# Replacements in an antibody Fv against histone H1

The target is histone H1 from the Bacteroidota/Chlorobiota group.

Target sequence: MKKSEIELNRYQELLQMVKSFETNFINFYKKGNKSAGVKLRKNMQTIRAYAKSIRFEVQDIRKNKVGIKTKKKNKGQISIFQ

Starting design, numbered sequentially along each chain: VH: QVQLQQSDAELVKPGASVKISCKASGYPFTKHNIHWAKQKPEQGLEWIGYIIIVVDWPKYNEKFKGKATLTADKSSSTAYMQLNSLTSEDSAVYFCKREYGDHWGQGTTLTVSS VL: DIQMTQSPASLSVSVGETVTITCRASENIEGALAWYQQKQGKSPQLLVYAADDLADGVPSRFSGSGSGTQYSLKINSLQSEDFGSYYCQHSYTTSRTFGGGTRLEIK

Predicted complex (target, then binder):
């Protein structure tokens, strides 16, 4: 894995978000708290929006890597950093 | 071209709150996250947390939970950090920084004095 | 949390000398480490990212190295403009902990 790719931490961000939703899931599905359903729908909108953002970020990285040579031969950043 | 312009220095009393702004320009504001750091002269740089702008999702260093609140206003391309229950330990320069690239705000000096 | 131990805390050297600053992570950070330079009263500036990649515009007398838990910043043939403070920072997790800093002073 290239060193620059782990600086964005997108996996850990998504994992932390999902973990933070646990109480809303328990309150809605296990305890029957209907108002927790409103919070859960908002949680899912957050995931949908960030997943979309990450898809565009990955596409931008792919476009840059198609035209980018190895970091040591071509100087500068080989990631989406400008 | 990318610029992060922070609000002016603040002189405040203990117990008050302050809200420091970081106005971004030169890029689509929701495309990049914003980090915040604290610097006291004797203690170096200390990471406070960051905010995922597109979804308004903050994450904090545990040390700053309850002290700092990170928000953003997409319509004004501005990130904010609110500091509550101020004490002399909060006197420092505070920086915002864009996650991607080497783009820092100029710093905002906060002085908490009785 | 990953702790970053930076040494030395301060260093007094002359122009033309070679300096090495070190940073140890409390666990493997797989090269996700940056070095910053900060002049008095200014914002930090990136020197090195990804352990050993020089940022644009940084003089070649700066170099980063290391892997795992041990990382170094080397400054060859120190120039007068190199005096100031230096910080490492990991980016291996979403928590971006800094090292304690190194003040580099003229002897």
């Amino acid at each position: 894995m290239k060193k620059s790719e782990i600086e964005l931490n997108r996996y850990q961000e998504l994992l932390q978000m999902v973990k933070s939703f646990e109480t809303n899931f328990i309150n809605f599905y296990k305890k029957g708290n209907k108002s927790a359903g409103v919070k859960l729908r908002k949680n899912m909108q957050t995931i949908r929006a960030y997943a979309k953002s990450i898809r565009f970020e990955v596409q931008d990285i792919r476009k840059n890597k198609v035209g980018i040579k190895t970091k040591k031969k071509n100087k500068g950043q080989i990631s989406i950093f400008q | 071209q990318v610029q992060l312009q922070q609000s002016d220095a603040e002189l405040v009393k203990p117990g008050a709150s302050v809200k420091i702004s970081c106005k971004a320009s030169g890029y689509p504001f929701t495309k990049h996250n914003i980090h915040w750091a604290k610097q006291k002269p004797e203690q170096g740089l200390e990471w406070i947390g960051y905010i995922i702008i597109v979804v308004d999702w903050p994450k904090y260093n545990e040390k700053f939970k309850g002290k700092a609140t990170l928000t953003a206003d997409k319509s004004s391309s501005t990130a904010y950090m609110q500091l509550n229950s101020l004490t002399s330990e909060d006197s420092a320069v505070y920086f915002c920084k864009r996650e991607y690239g080497d783009h820092w705000g100029q710093g905002t000096t906060l002085t908490v004095s009785s | 949390d990953i702790q970053m131990t930076q040494s030395p805390a301060s260093l007094s050297v002359s122009v033309g000398e070679t300096v090495t600053i070190t940073c140890r992570a409390s666990e493997n950070i797989e090269g996700a480490l940056a070095w910053y330079q900060q002049k008095q009263g200014k914002s930090p500036q990136l020197l090195v990212y990804a352990a050993d990649d020089l940022a644009d515009g940084v003089p070649s007398r700066f170099s980063g190295s290391g892997s795992g838990t041990q990382y170094s910043l080397k400054i060859n043939s120190l120039q007068s403009e190199d005096f100031g403070s230096y910080y490492c920072q990991h980016s291996y997790t979403t928590s971006r902990t800094f090292g304690g800093g190194t003040r580099l002073e003229i002897k």

All structures and effects on binding are computed predictions, untested by experiment.

## Mutant 1

Problem: In the model, does VH K31R + VL E30K tighten or loosen the complex?

Solution: Neither; predicted binding is about the same, and the start remains the working design. VH K31 forms a salt bridge with target D60, which arginine only grazes despite keeping the charge. VL residue 30 merely brushes target K3 as either glutamate or lysine, perhaps too lightly for its charge to matter.

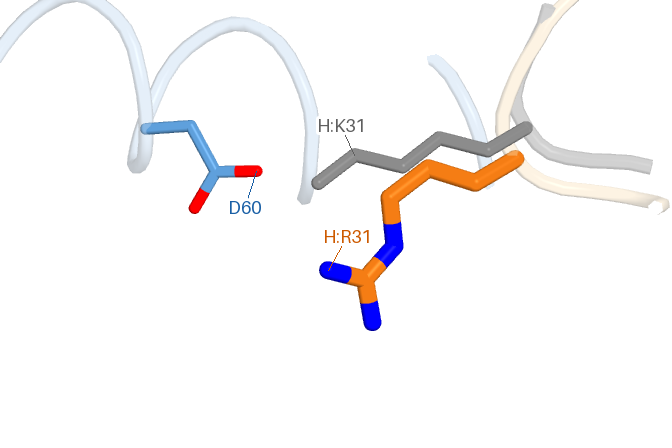
VH K31R beside target D60, with the old side chain gray, the new one orange and the target's residues blue. Here and below, any dashes link polar atoms that lie close in one sampled model; the text counts only contacts that most of the models share.

## Mutant 2

Problem: With VH I53L + VH E99D, would the binder be expected to hold the target more firmly?

Solution: No, far less firmly in the model, so neither replacement is kept. VH residue 53 has no steady contact in either form. In CDR-H3, the shorter aspartate loses VH E99's salt bridge to target R10 yet stays near the like-charged target E13. The pose shifts, and VL loses hydrogen bonds to target N9 and Q16.

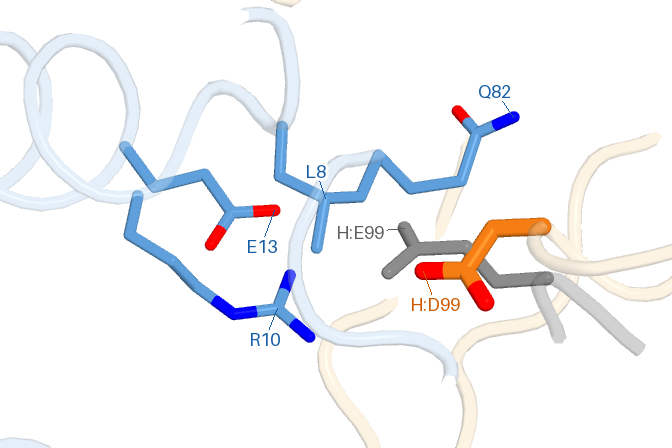
VH E99D with target L8, R10 and E13.

## Mutant 3

Problem: Is VH E99R + VL D56E a predicted upgrade?

Solution: No, a large downgrade, and both are dropped. VH R99 pairs with target E13, but puts positive charge beside target R10, the former salt-bridge partner. With opposite charges so close together on the target, reversal seems to exchange one repulsion for another. VL E56 also loses the aspartate's contact with target G76, so the blame cannot be assigned.

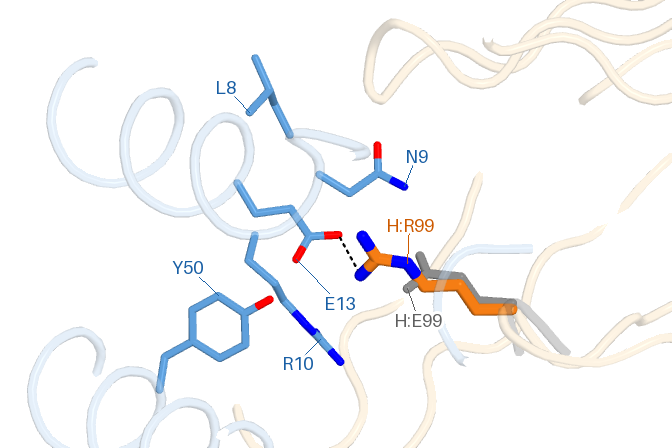
VH E99R with target N9, R10 and E13.

## Mutant 4

Problem: Does VH V55I + VH K59H tighten or loosen the modelled complex?

Solution: It loosens the modelled complex and is set aside. In CDR-H2, VH I55 covers target T46, A49 and Y50 as valine does, while VH H59 hydrogen-bonds to target Q16, against which lysine rests. These look harmless, but the pose shifts and the backbones of VL S91 and Y92 lose their hydrogen bonds to target N9, a possible source of the cost.

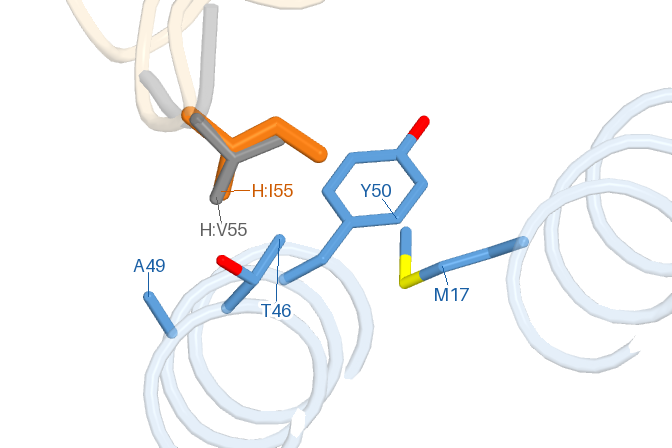
VH V55I with target M17, T46, A49 and Y50.

## Mutant 5

Problem: Would VH Y50W give a firmer predicted hold?

Solution: No, a weaker predicted hold, so tyrosine stays. VH Y50 both lies against target E13 and hydrogen-bonds to it; tryptophan keeps only the packing. The binder also moves, losing VL hydrogen bonds to target N9 and Q16. Tyrosine's hydroxyl probably suits this carboxylate better than the bulkier indole does.

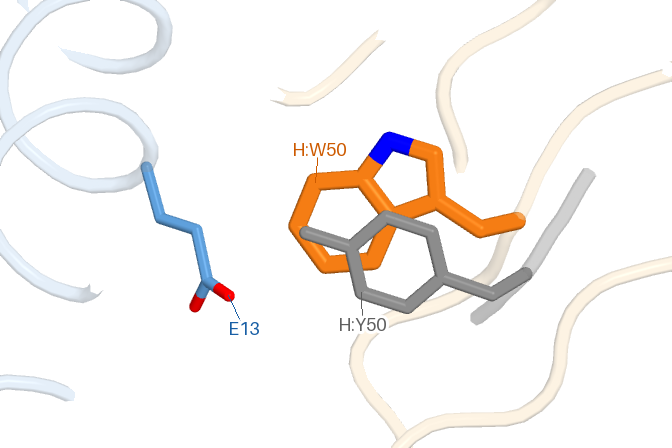
VH Y50W beside target E13.

## Mutant 6

Problem: Is VH Y100R + VL G31N an upgrade in the model?

Solution: Yes, a predicted upgrade, and both enter the working design. VH Y100 packs against target I80 and hydrogen-bonds to its backbone. Arginine instead forms salt bridges with target E57 and D60, a natural match for this acidic helix face, although VH K31 loses its own bridge to D60. VL N31 adds contact with target K3, which glycine lacks. Either replacement could contribute.

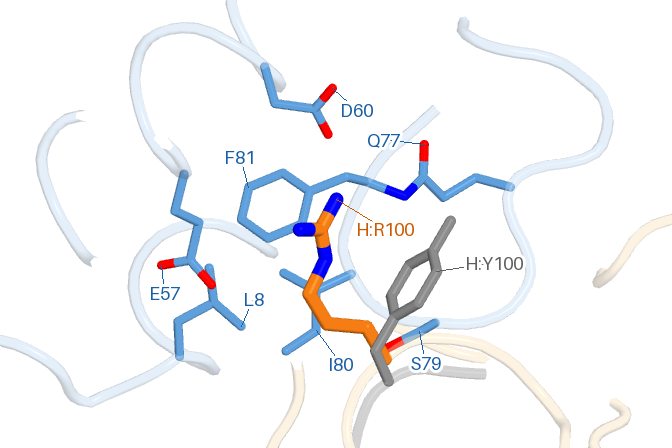
VH Y100R with target E57, D60 and I80.

## Mutant 7

Problem: In the model, does VL Y49T tighten or loosen the complex?

Solution: It tightens the modelled complex and joins the working design. This framework tyrosine has no steady target contact at this stage, and threonine only skims target S4 and I6. The benefit appears indirect, with the smaller side chain perhaps letting the target's N-terminal loop settle. In the shifted pose, VH R100 gains a salt bridge to target E5, VH E99 meets target L8, and VL S91 hydrogen-bonds to the backbone of target E7.

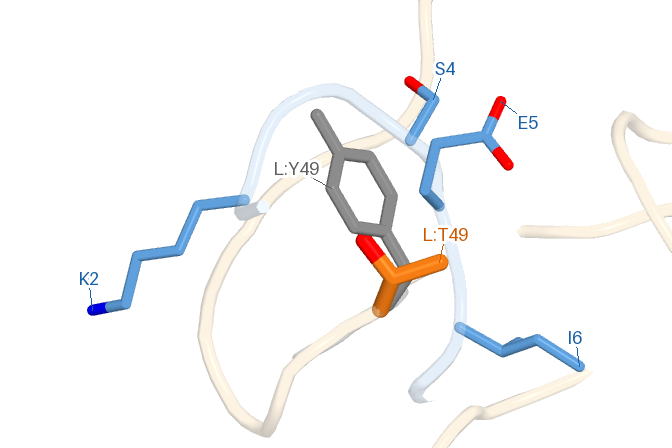
VL Y49T with target K2, S4, E5 and I6, the old binder overlaid on the new pose.

## Mutant 8

Problem: With VH R100Y, would the modelled binder hold on more firmly?

Solution: No, it is predicted to hold less firmly, so arginine stays. VH R100 lies along target E5, L8, E57 and I61, forming salt bridges to E5 and D60. Neutral tyrosine finds no lasting partner, and the return of VH K31's bridge to target D60 does not compensate. This lone reversal shows that the arginine itself matters in the model.

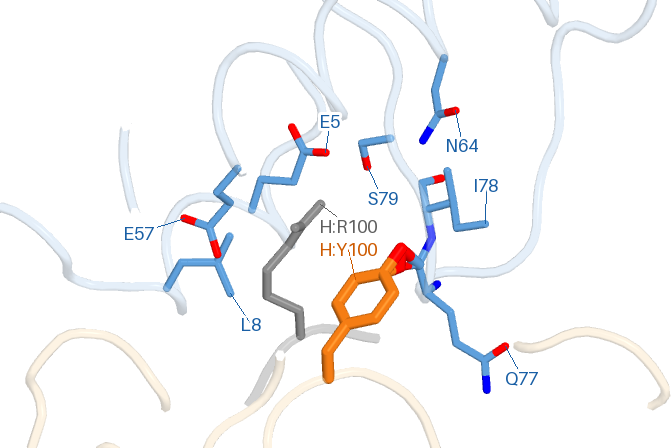
VH R100Y with target E5, L8 and E57.

## Mutant 9

Problem: Is VH R100Y + VL T93N a computed upgrade?

Solution: No, a large downgrade, and neither is kept. Tyrosine again forfeits the salt bridges to target E5 and D60, and only grazes target I80. VL residue 93 brushes target N9 and Q12 before and after. The steeper fall than in mutant 8 suggests an added cost from asparagine, perhaps through the shifted pose, but its own contacts do not explain it.

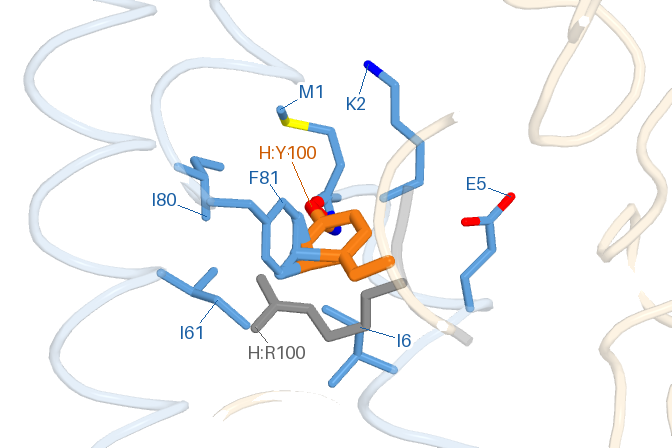
VH R100Y with target E5, I61 and I80.

## Mutant 10

Problem: Does VL R96L tighten or loosen the predicted complex?

Solution: It loosens the predicted complex and is dropped. Although VL R96 in CDR-L3 sits near the like-charged target R10, it hydrogen-bonds to target N9 and the backbone of target L8. Leucine's side chain cannot do so and rests on target F81 instead. The pose shifts, and VH R100 loses its salt bridges. The hydrogen bonds seem worth the nearby repulsion.

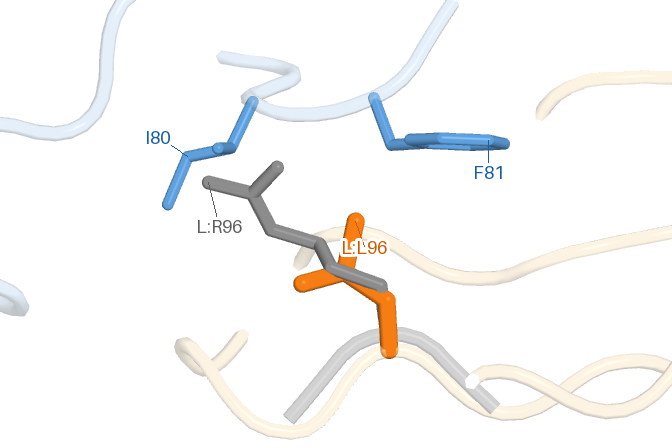
VL R96L with target I80 and F81, the old binder overlaid on the new pose.

## Mutant 11

Problem: Would VH V55I + VH R100M be expected to grip the target more firmly?

Solution: No, the expected grip is weaker, and the working design stands. VH I55 adds target M17 to valine's contacts. VH M100 is long but uncharged, retaining contact with target L8 without the bridges to E5 and D60. Together with mutant 8, this suggests that VH position 100 needs its charge, though the isoleucine may share the blame.

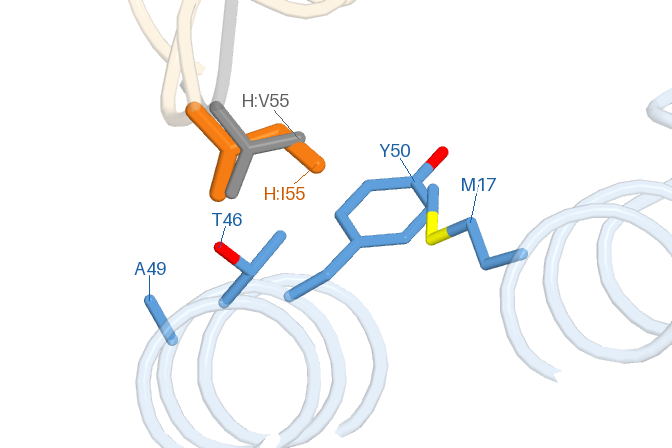
VH V55I among target M17, T46, A49 and Y50.

## Mutant 12

Problem: Is VL L54Q a predicted upgrade?

Solution: No, more of a sidegrade, and it is not carried forward. Neither leucine nor glutamine steadily touches the target from this CDR-L2 position, which probably explains why polarity matters so little. Neighboring VL D53 gains contact with target K3 without evident benefit.

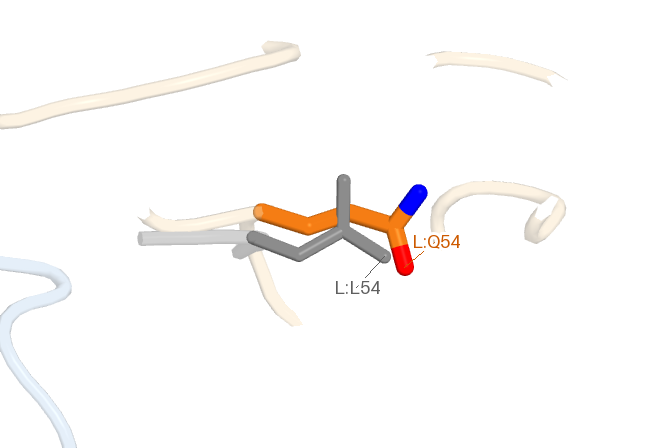
VL L54Q, with no target residue near enough to draw.

## Mutant 13

Problem: In the model, does VH E99D alone tighten or loosen the complex?

Solution: It greatly loosens the modelled complex, so glutamate stays. Aspartate retains both the packing against target L8 and the salt bridge to target R10, so a broken bridge cannot be the explanation. However, the pose shifts, and hydrogen bonds from VL S91 to target E7 and from VL Y92 to target Q12 disappear. Glutamate's extra length may let it reach R10 while VL stays seated.

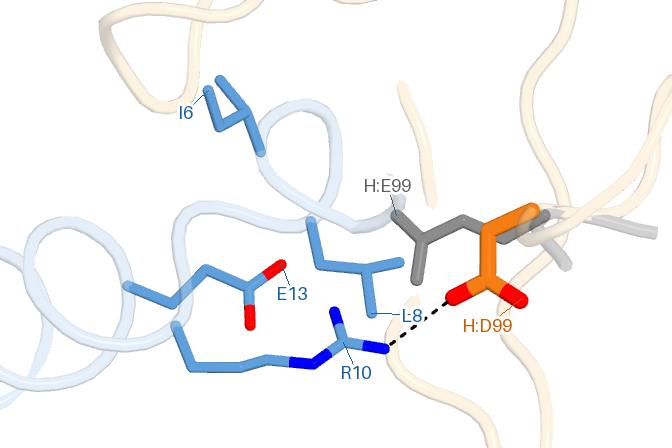
VH E99D with target I6, L8, R10 and E13.

## Mutant 14

Problem: With VH W57S, would the predicted hold be firmer?

Solution: No, the predicted hold is far weaker, and tryptophan stays. Its broad ring spans target M17, S20, F21 and T46, a largely nonpolar helical surface. Small, polar serine makes no steady contact there. The lost burial is the likely cause, and in the shifted pose VL S91 also lets go of target E7.

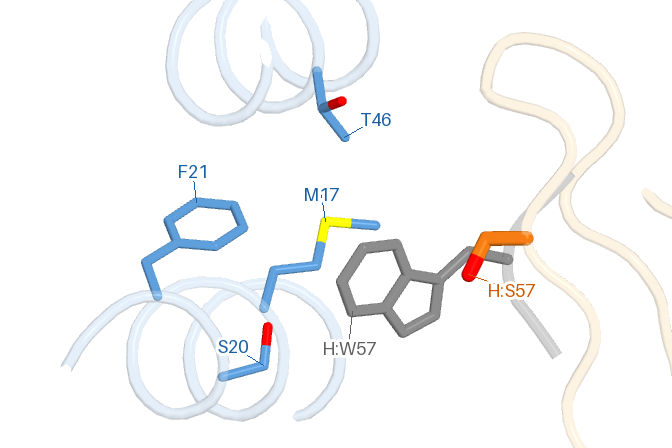
VH W57S with target M17, S20, F21 and T46.

## Mutant 15

Problem: Is VH E99D + VL T49Y an upgrade in the model?

Solution: No, a large predicted downgrade, and both are discarded. VH D99 keeps the bridge to target R10 but leaves target L8. VL Y49 packs against target K3 and I6, making more contact than threonine, yet VH R100 trades its bridges to target E5 and D60 for pairing with E57. The result agrees with mutants 7 and 13, which separately favor threonine and glutamate.

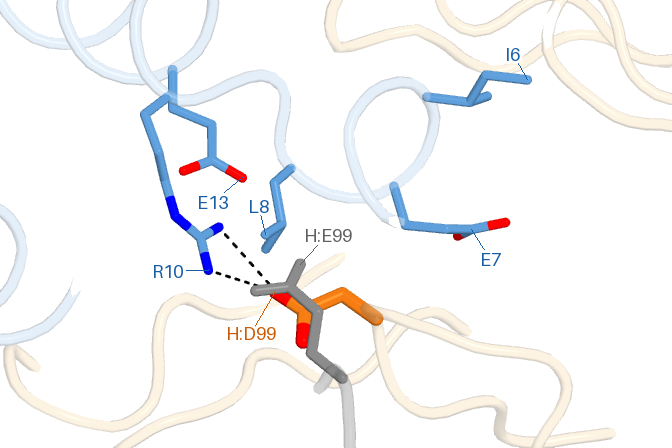
VH E99D with target E7, L8, R10 and E13.

## Mutant 16

Problem: Does VL D53E + VL Y92S tighten or loosen the computed complex?

Solution: Neither; predicted binding is about level, and the working design is unchanged. The longer VL E53 forms a salt bridge with target K2, which aspartate only grazes. VL residue 92 keeps its backbone hydrogen bond to target Q12 but loses that to N9. Gain and loss may cancel, or both may be small.

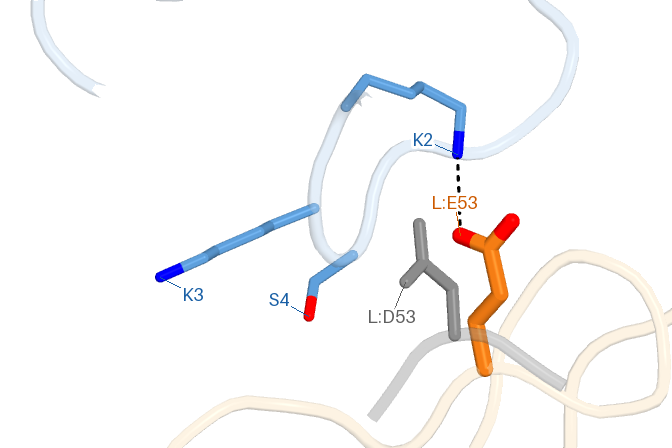
VL D53E with target K2, K3 and S4.

## Mutant 17

Problem: With VH V54W + VL S91F, would the binder be expected to hold on more firmly?

Solution: No, less firmly in the model, so neither is kept. VH W54 exchanges valine's contact with target Y50 for target A49, S53 and F56, including a hydrogen bond to the A49 backbone. VL F91 still touches target E7 but loses serine's hydrogen bonds to the E7 backbone and to N9. The added bulk plausibly unseats the binder, though the two effects cannot be separated.

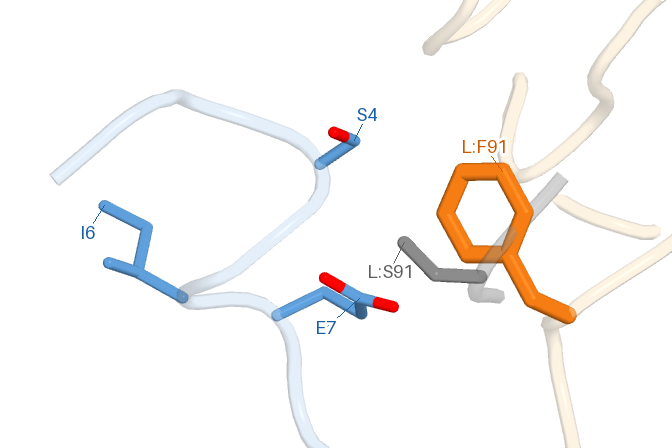
VL S91F with target S4, I6 and E7.

## What the predictions favor

The best design overall carries VH Y100R + VL G31N + VL Y49T. It is predicted to bind better than the start, and its interface is modelled with confidence.

Final design: VH: QVQLQQSDAELVKPGASVKISCKASGYPFTKHNIHWAKQKPEQGLEWIGYIIIVVDWPKYNEKFKGKATLTADKSSSTAYMQLNSLTSEDSAVYFCKRERGDHWGQGTTLTVSS VL: DIQMTQSPASLSVSVGETVTITCRASENIENALAWYQQKQGKSPQLLVTAADDLADGVPSRFSGSGSGTQYSLKINSLQSEDFGSYYCQHSYTTSRTFGGGTRLEIK

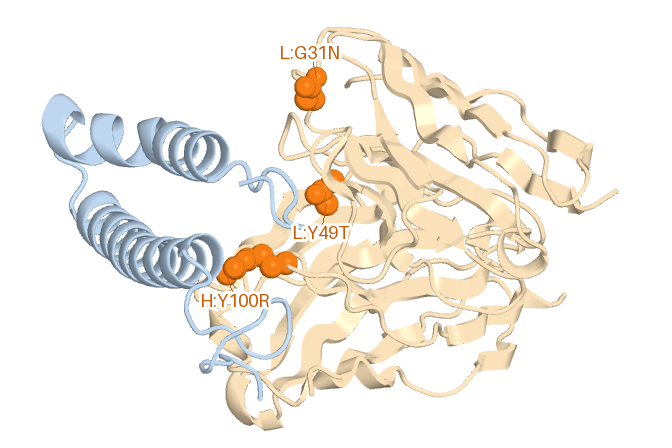
The whole final complex, with the target pale blue, the binder pale orange and side chains that differ from the start as orange spheres.

Against the target's helices, the predictions favor a large aromatic at VH W57 over target M17 and F21, supported by the compact nonpolar VH I52, V54 and V55 around target Y50. VH Y50 supplies a hydroxyl for target E13. In CDR-H3, they favor glutamate at VH 99 for target R10 and arginine at VH 100 for target E5 and D60.

Along the target's N-terminal loop and the adjoining helix, they favor hydrogen bonding from VL S91, T94 and R96 and the backbone of VL Y92, with a small threonine at VL 49.

They argue against shortening or reversing the acid at VH 99, removing the charge at VH 100, shrinking VH W57 to serine, enlarging VH Y50, or making VL 96 nonpolar. Extra local contact tends not to pay in these models when the pose shifts and the light chain loses its hydrogen bonds to the target.